# Substitutions in a nanobody modelled against a DUF721 domain-containing protein

The site on this DUF721 domain-containing protein poses a mixed chemical problem. Its helices set greasy side chains (valine, leucine and tryptophan) among charged ones, and an adjoining loop offers backbone groups and small nonpolar residues. A binder must cover the nonpolar surface without leaving the charges stranded. The structures and binding effects described here are plausible estimates from computation, and none has been measured.

Target sequence: MTSALDGVLARVEPKTPLARLQRVWPGVVGPVLTPHATPTAMSGDGVVTVTCDAAVWAQEMDLLAYELIDRLNAELGPGTVRELRCRATDSAAWARQRRPRRKTERK

Starting nanobody: EVQLVESGGGLVQAGGFLRLSCELRGSVTRPGMTAWFRQAPGKEREFVAGMLPAGIALEFVKGRFTISRDNAKSTVYLQMSSLKPEDTAIYFCAREKTAYYSPEPEDFGYWGRGTQVTVSS

The predicted pose of the binder on its target:
């Protein structure tokens, strides 16, 4: 029985860089953006993938990106986040980008 | 250096319509939300609607007030419909100094003088 260690391991402290970022994210981006923009991946060199529920939310994030990086690094330490890559989960736009024909052959 | 100039307020009968305008004058150096707030006598300022830089509209008076923008004129509009006496207030245009996209009045650094809207029964 590992009761004491189980209690320690059940702490909610984030253990990965992405988990640390996700914990501070709502306070940094605020209540308007939080429901529409989720950090879903983070590279070792500080590139964060932000998944947005629509392209226009990704555009709002892109316009705010420098301000957000500064706020995130104030919470996480200097140089932690280098770039936010904002992308939308728009399946229609994704499907159109995968079309095999060149534009000059469309009629 | 940013100035906000409201216009379009006035007296209107219940059920009526008004269109408020907010012209942003001066150098806009940072992206930020431009918003409408209102303040009735004895009450605190409350968020009515906001326009985010890429064009998302936040509209808190559901179904009756719509925010829009004309970038060529640096102007944000509040279309008010089905007006009620309870909508009587001074309407203020406000702009964030530093973008946070917050509906809280303390997060706005630039404010217009306000325009009075009075809705009679």
């Amino acid at each position: 029985m590992t009761s004491a260690l189980d209690g320690v391991l059940a702490r909610v402290e984030p253990k990965t860089p992405l988990a640390r970022l996700q914990r501070v994210w709502p306070g940094v981006v605020g209540p308007v953006l939080t429901p529409h923009a989720t950090p879903t991946a983070m590279s070792g060199d500080g590139v964060v993938t932000v998944t947005c529920d629509a392209a226009v939310w990704a555009q709002e994030m892109d316009l705010l990106a420098y301000e957000l990086i500064d706020r995130l690094n104030a919470e996480l330490g200097p140089g932690t986040v280098r770039e936010l890559r904002c992308r939308a989960t728009d399946s229609a736009a994704w499907a159109r980008q995968r079309r095999p024909r060149r534009k000059t052959e469309r009629k | 250096e940013v100035q906000l100039v409201e216009s379009g307020g006035g007296l209107v009968q219940a059920g009526g319509f008004l269109r408020l305008s907010c012209e942003l004058r001066g150098s806009v150096t940072r992206p930020g939300m431009t918003a409408w707030f209102r303040q009735a006598p004895g009450k605190e300022r409350e968020f009515v609607a906001g326009m985010l830089p890429a064009g998302i509209a936040l509209e808190f008076v559901k179904g009756r007030f719509t925010i829009s923008r004309d970038n060529a004129k640096s102007t944000v509009y509040l279309q008010m419909s089905s007006l009620k006496p309870e909508d009587t207030a001074i309407y203020f245009c406000a702009r964030e100094k530093t973008a946070y996209y917050s509906p809280e009045p303390e997060d706005f650094g630039y404010w217009g003088r306000g325009t009075q809207v009075t809705v009679s029964s």

Both chains are numbered sequentially, without an antibody numbering scheme, and all substitutions are in the nanobody. In the starting model, its CDR2 loop lies on target V56, W57, Q59 and E60, while CDR3 reaches from the target's G27–L33 stretch to L64 and R71. Each mutant is made from, and compared with, the current lead, initially the starting nanobody.

## CDR1 and the base of CDR3

With R30T and E96A together, the modelled interface improves. Binder R30 gives up a salt bridge to target E67, and neither T30 nor position 96, before or after, touches the target steadily. Elsewhere, binder A99 gains packing on target L64 and a backbone hydrogen bond to E67. Around target E60, binder P53 gains packing while G55 and I56 lose hydrogen bonds. The loops appear to resettle, but neither substitution can be credited alone. This mutant becomes the current lead.

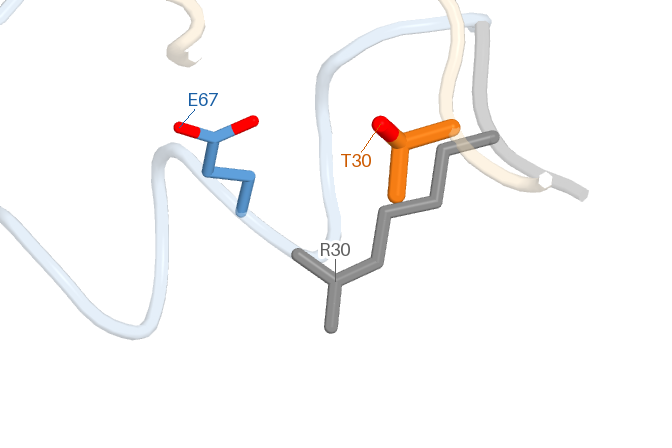
R30T beside target E67, with the old side chain gray, the new one orange and target residues blue. Throughout, dashed lines are the polar contacts of just the one model drawn; the description keeps to bonds found in a majority of the models.

## CDR3 between the target's loop and helix

Y100P is strongly disfavored by the calculation. The tyrosine packs on target G27, G30 and P31, whereas proline reaches only V29 and G30, and neighboring binder A99 loses its packing on target L64 and E67. Proline's short reach and constrained backbone probably both contribute.

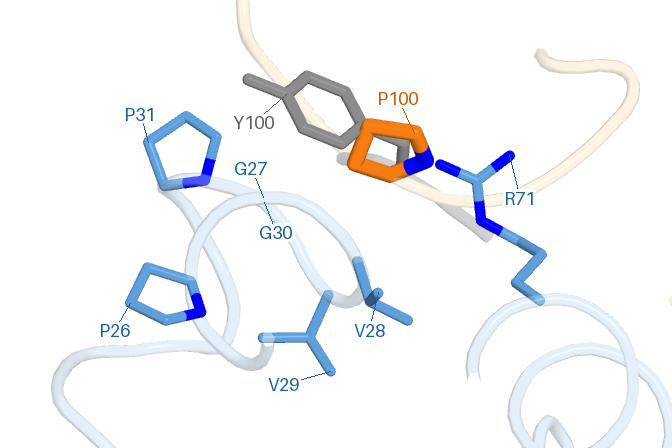
Y100P with target P26–P31 and R71.

The modelled interface also deteriorates sharply with A99R. The alanine sits against target L64, E67 and L68, and the mutant cannot be placed reliably. A long, charged side chain may not fit this partly greasy spot, despite the nearby glutamate.

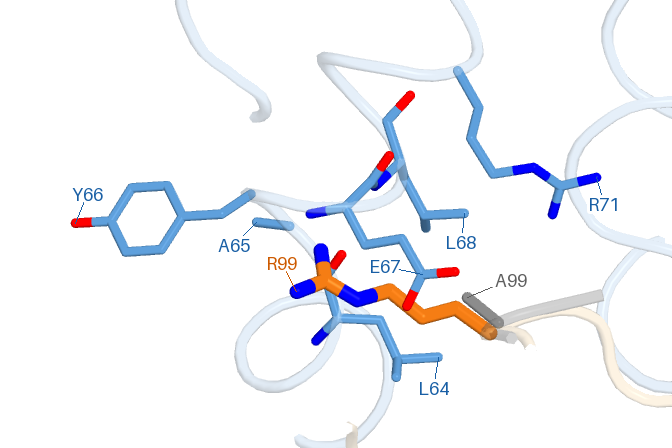
A99R, overlaid on the earlier design's pose, with target L64–L68 and R71.

A99V leaves the modelled interface about as good as before. Valine packs on the same three target residues, although the backbone hydrogen bond to E67 is lost and binder T30 now touches that glutamate. There seems to be room for a slightly larger nonpolar group, but the current lead keeps alanine.

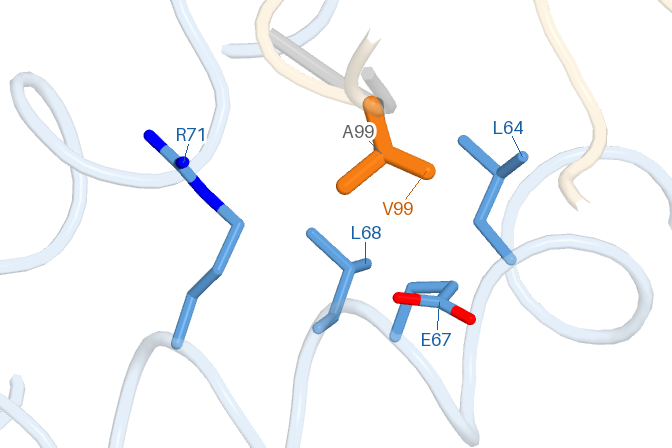
A99V with target L64, E67, L68 and R71.

The calculation heavily disfavors A99K. As with arginine, no dependable pose emerges to replace the alanine's contacts, which supports the inference that position 99 needs something small and uncharged.

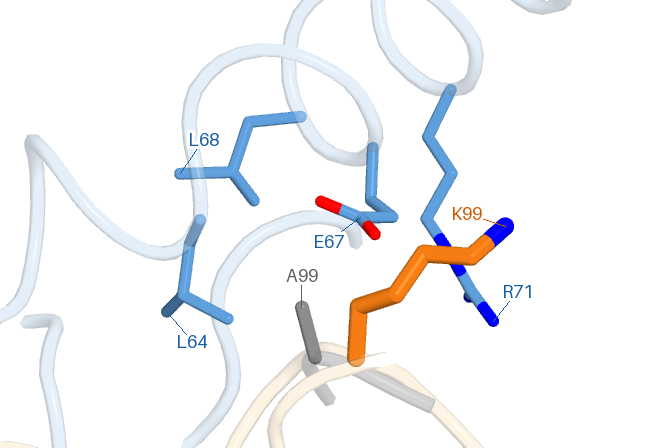
A99K with target L64, E67, L68 and R71.

P103F is favored by the calculation. Proline only grazes target P31 and V32, whereas phenylalanine packs on V32, plausibly because its larger ring can cover that nonpolar side chain. F103 joins T30 and A96 in the current lead.

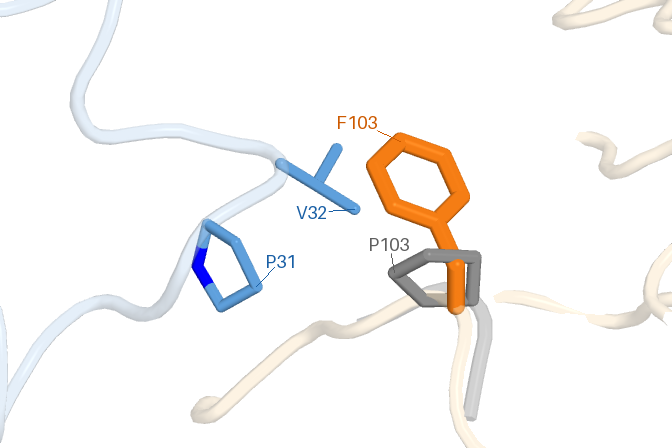
P103F with target P31 and V32.

Combining Y100L with the reversion F103P makes the modelled interface deteriorate greatly. Both rings that rest on the target's G27–V32 stretch are removed, and the pose becomes uncertain. Since earlier designs tolerate P103, leucine is the likelier cause, though this mutant cannot separate the two.

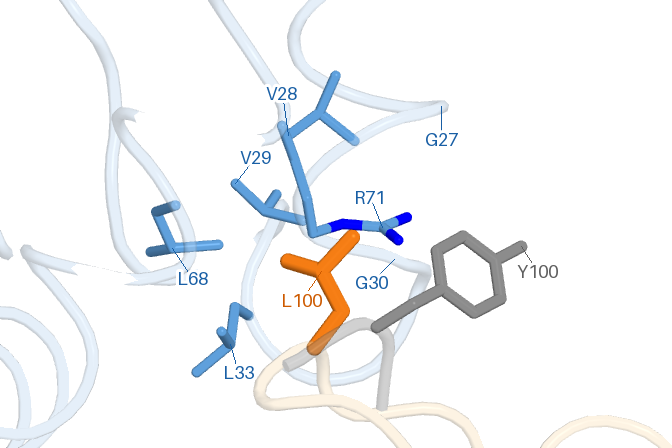
Y100L, overlaid on the earlier design's pose, with target G27–G30, L33, L68 and R71.

## CDR2 and the approach to CDR3

The pair L52R and T98N is strongly disfavored, and no trustworthy pose is found. In the current lead, binder L52 packs on target V32, W57 and E60, while T98 only brushes E67 and R71. Placing a charge against valine and tryptophan could be costly, but the asparagine may share the blame.

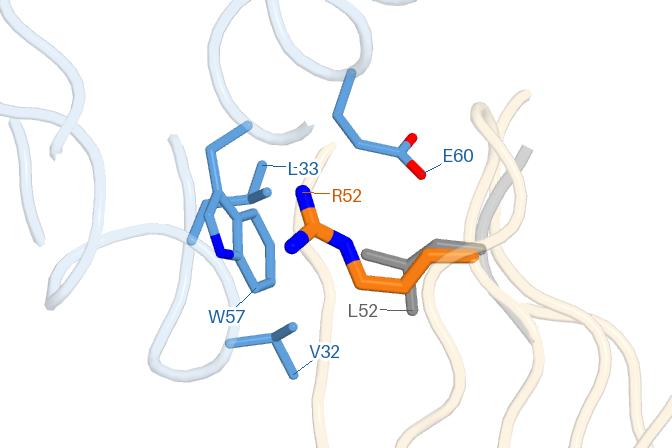
L52R, overlaid on the earlier design's pose, with target V32, L33, W57 and E60.

## CDR3 along the target's G27–P31 stretch

With Y100I, the modelled interface deteriorates markedly. Isoleucine packs on target R71 instead of G27, G30 and P31, and binder A99 loses contact with target L68. Hydrophobicity alone is evidently not enough, and a short, branched side chain may lie poorly on this glycine-rich surface.

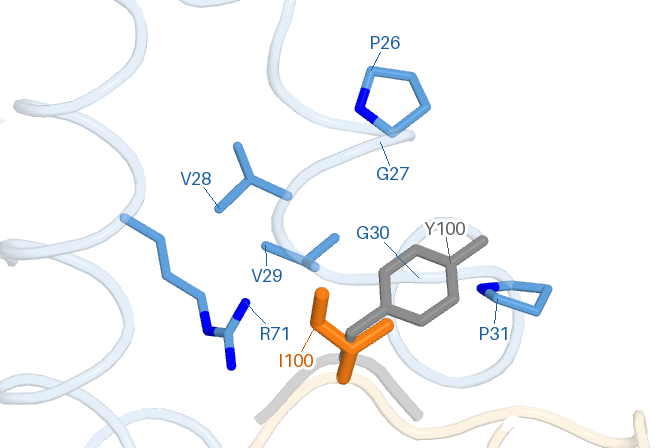
Y100I with target P26–P31 and R71.

T98R together with Y100I is likewise heavily disfavored. Unlike the barely engaged threonine, R98 forms a salt bridge with target E67, but it also approaches the like charge of R71. I100 again packs only on R71, and binder A99 loses its hydrogen bond to target E67 and its packing on L68. Neither the salt bridge nor a new hydrogen bond from binder Y101 to target E60 appears to offset the isoleucine.

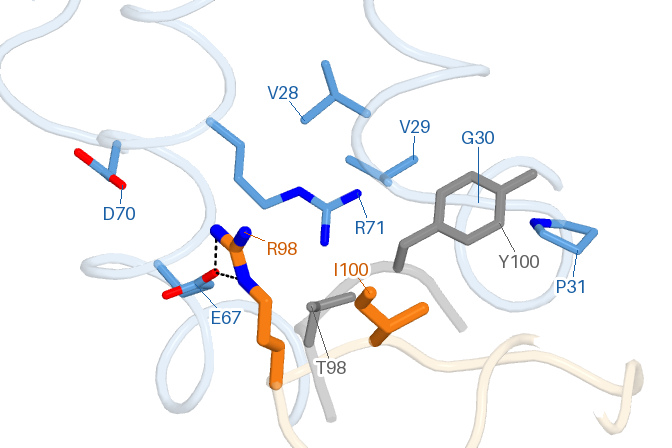
Y100I and T98R with target V28–P31, E67, D70 and R71.

The calculation is essentially indifferent to Y100F. Phenylalanine keeps the packing on target G27, G30 and P31, suggesting that the ring matters and the hydroxyl is dispensable. The current lead retains tyrosine.

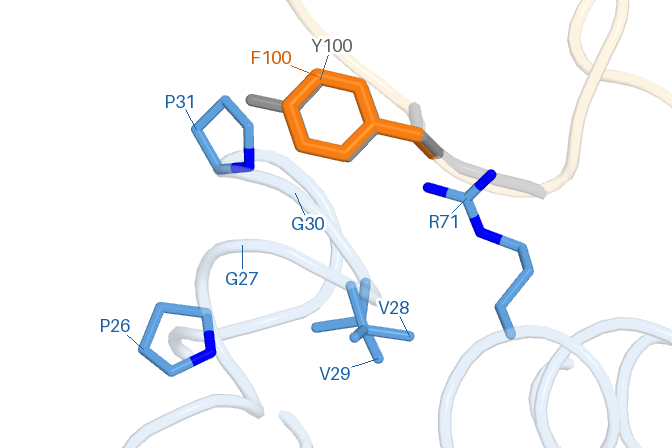
Y100F with target P26–P31 and R71.

When Y100H and Y101N are combined, the modelled interface deteriorates. Histidine hydrogen-bonds to the backbone of target G27 and V28, but keeps only G30 of the tyrosine's packing partners. N101 preserves the backbone-to-backbone hydrogen bond with target V32 and adds one with V29, yet loses Y101's packing on L33 and L64. The added hydrogen bonds, including those from binder G55 and I56 to target E60, seem not to repay the lost packing, although the two substitutions' shares are unknown.

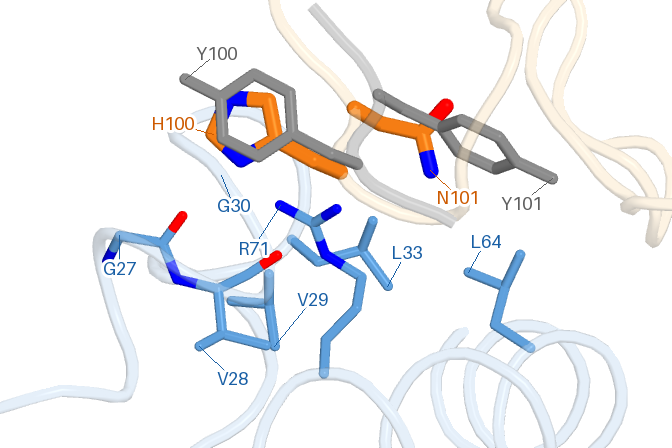
Y100H and Y101N with target G27–G30, L33, L64 and R71.

Y100R is neither favored nor disfavored, and the current lead stands. Arginine trades the ring's contacts for packing on target V28, V29 and G30 and a hydrogen bond to the G27 backbone. An aromatic ring is therefore not essential; a long side chain with a flat end may be what arginine shares with tyrosine and phenylalanine.

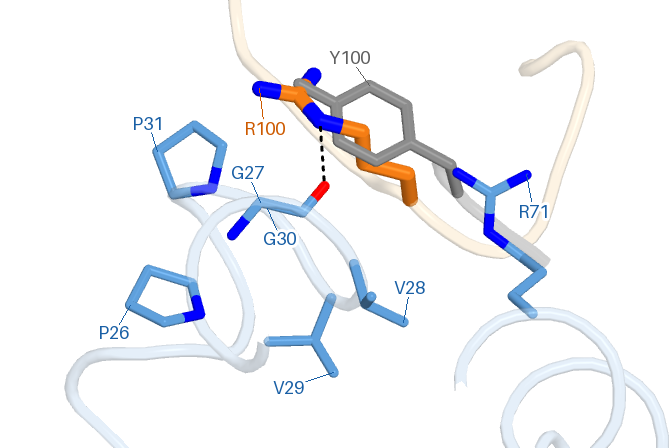
Y100R with target P26–P31 and R71.

Y100L on its own makes the modelled interface deteriorate steeply. Leucine merely skims target G27–G30 and R71. Binder Y101 also loses its backbone hydrogen bond to target V32, while gaining a hydrogen bond to E60. Position 100 may thus help hold its neighbor in place, and leucine alone could account for the earlier result with F103P.

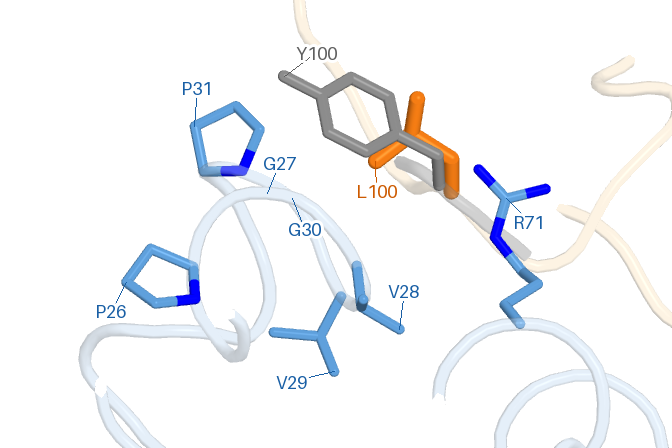
Y100L with target P26–P31 and R71.

The calculation disfavors Y100N, though less severely than leucine. Asparagine replaces the ring's packing with contact on target V28 and hydrogen bonds to the G27 and G30 backbone, while binder L58 loses contact with target V32. A small amide seems able to engage this backbone but too short to cover it.

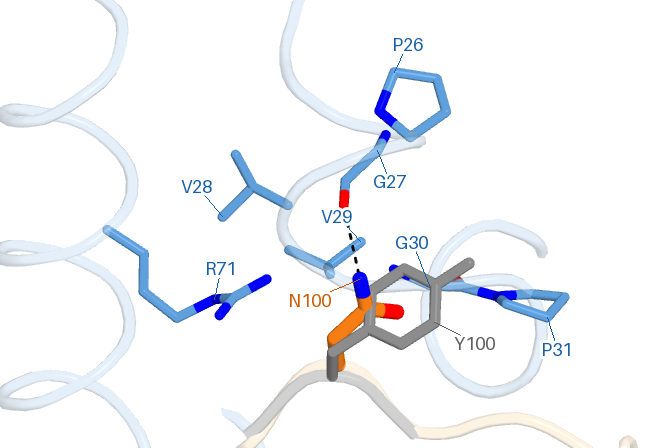
Y100N with target P26–P31 and R71.

## CDR1 opposite target E67

With G32R, the modelled interface improves. Binder G32 makes no steady contact, whereas arginine forms a salt bridge with target E67, the former partner of binder R30. The charge pairing probably outweighs the loss of packing between binder P31 and target L64. This mutant becomes the current lead.

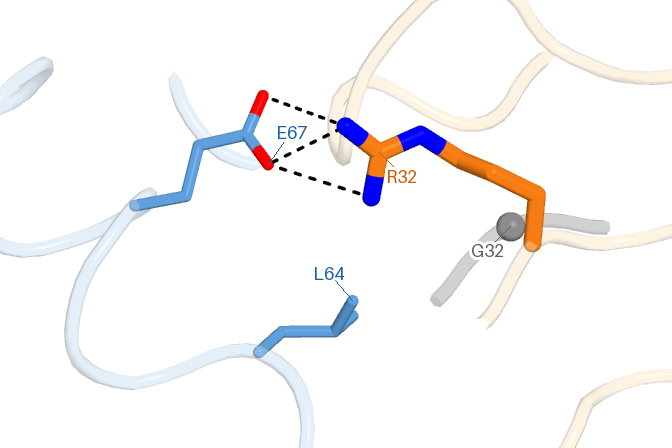
G32R with target L64 and E67.

## The interface as a whole

The best design overall carries R30T, G32R, E96A and P103F. Its pose is predicted with confidence, and the calculation strongly favors it over the starting nanobody.

Final nanobody: EVQLVESGGGLVQAGGFLRLSCELRGSVTTPRMTAWFRQAPGKEREFVAGMLPAGIALEFVKGRFTISRDNAKSTVYLQMSSLKPEDTAIYFCARAKTAYYSFEPEDFGYWGRGTQVTVSS

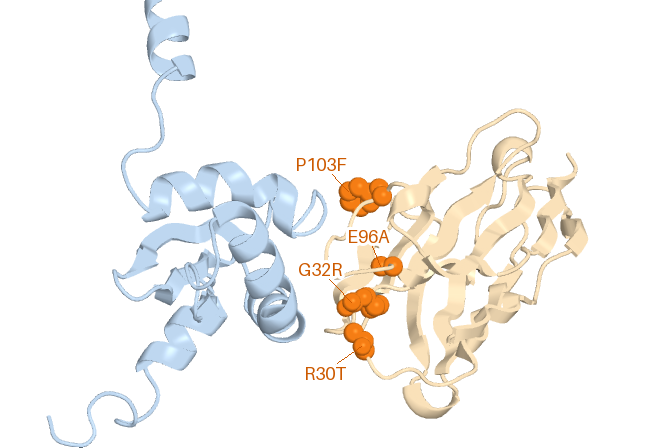
The whole final complex, with the target pale blue, the binder pale orange and side chains that differ from the start shown as orange spheres.

The predictions favor an interface carried largely by CDR3. Binder position 99 needs a small nonpolar residue, alanine or valine, against target L64, E67 and L68. Position 100 needs a long side chain with a flat end, such as tyrosine, phenylalanine or arginine, along the target's G27–P31 stretch. Phenylalanine is preferred to proline at 103, over target V32, and arginine at binder position 32 supplies a partner for target E67. Binder Y101, on target V32 and L64, and L52, on W57 and E60, seem worth keeping, though each is changed only in a double mutant. The other CDR2 contacts, from P53, A54, I56 and L58, are untested.

The predictions argue against arginine or lysine at 99 and against proline, leucine, isoleucine or, less strongly, asparagine at 100. They also caution against giving up broad packing for extra hydrogen bonds or salt bridges.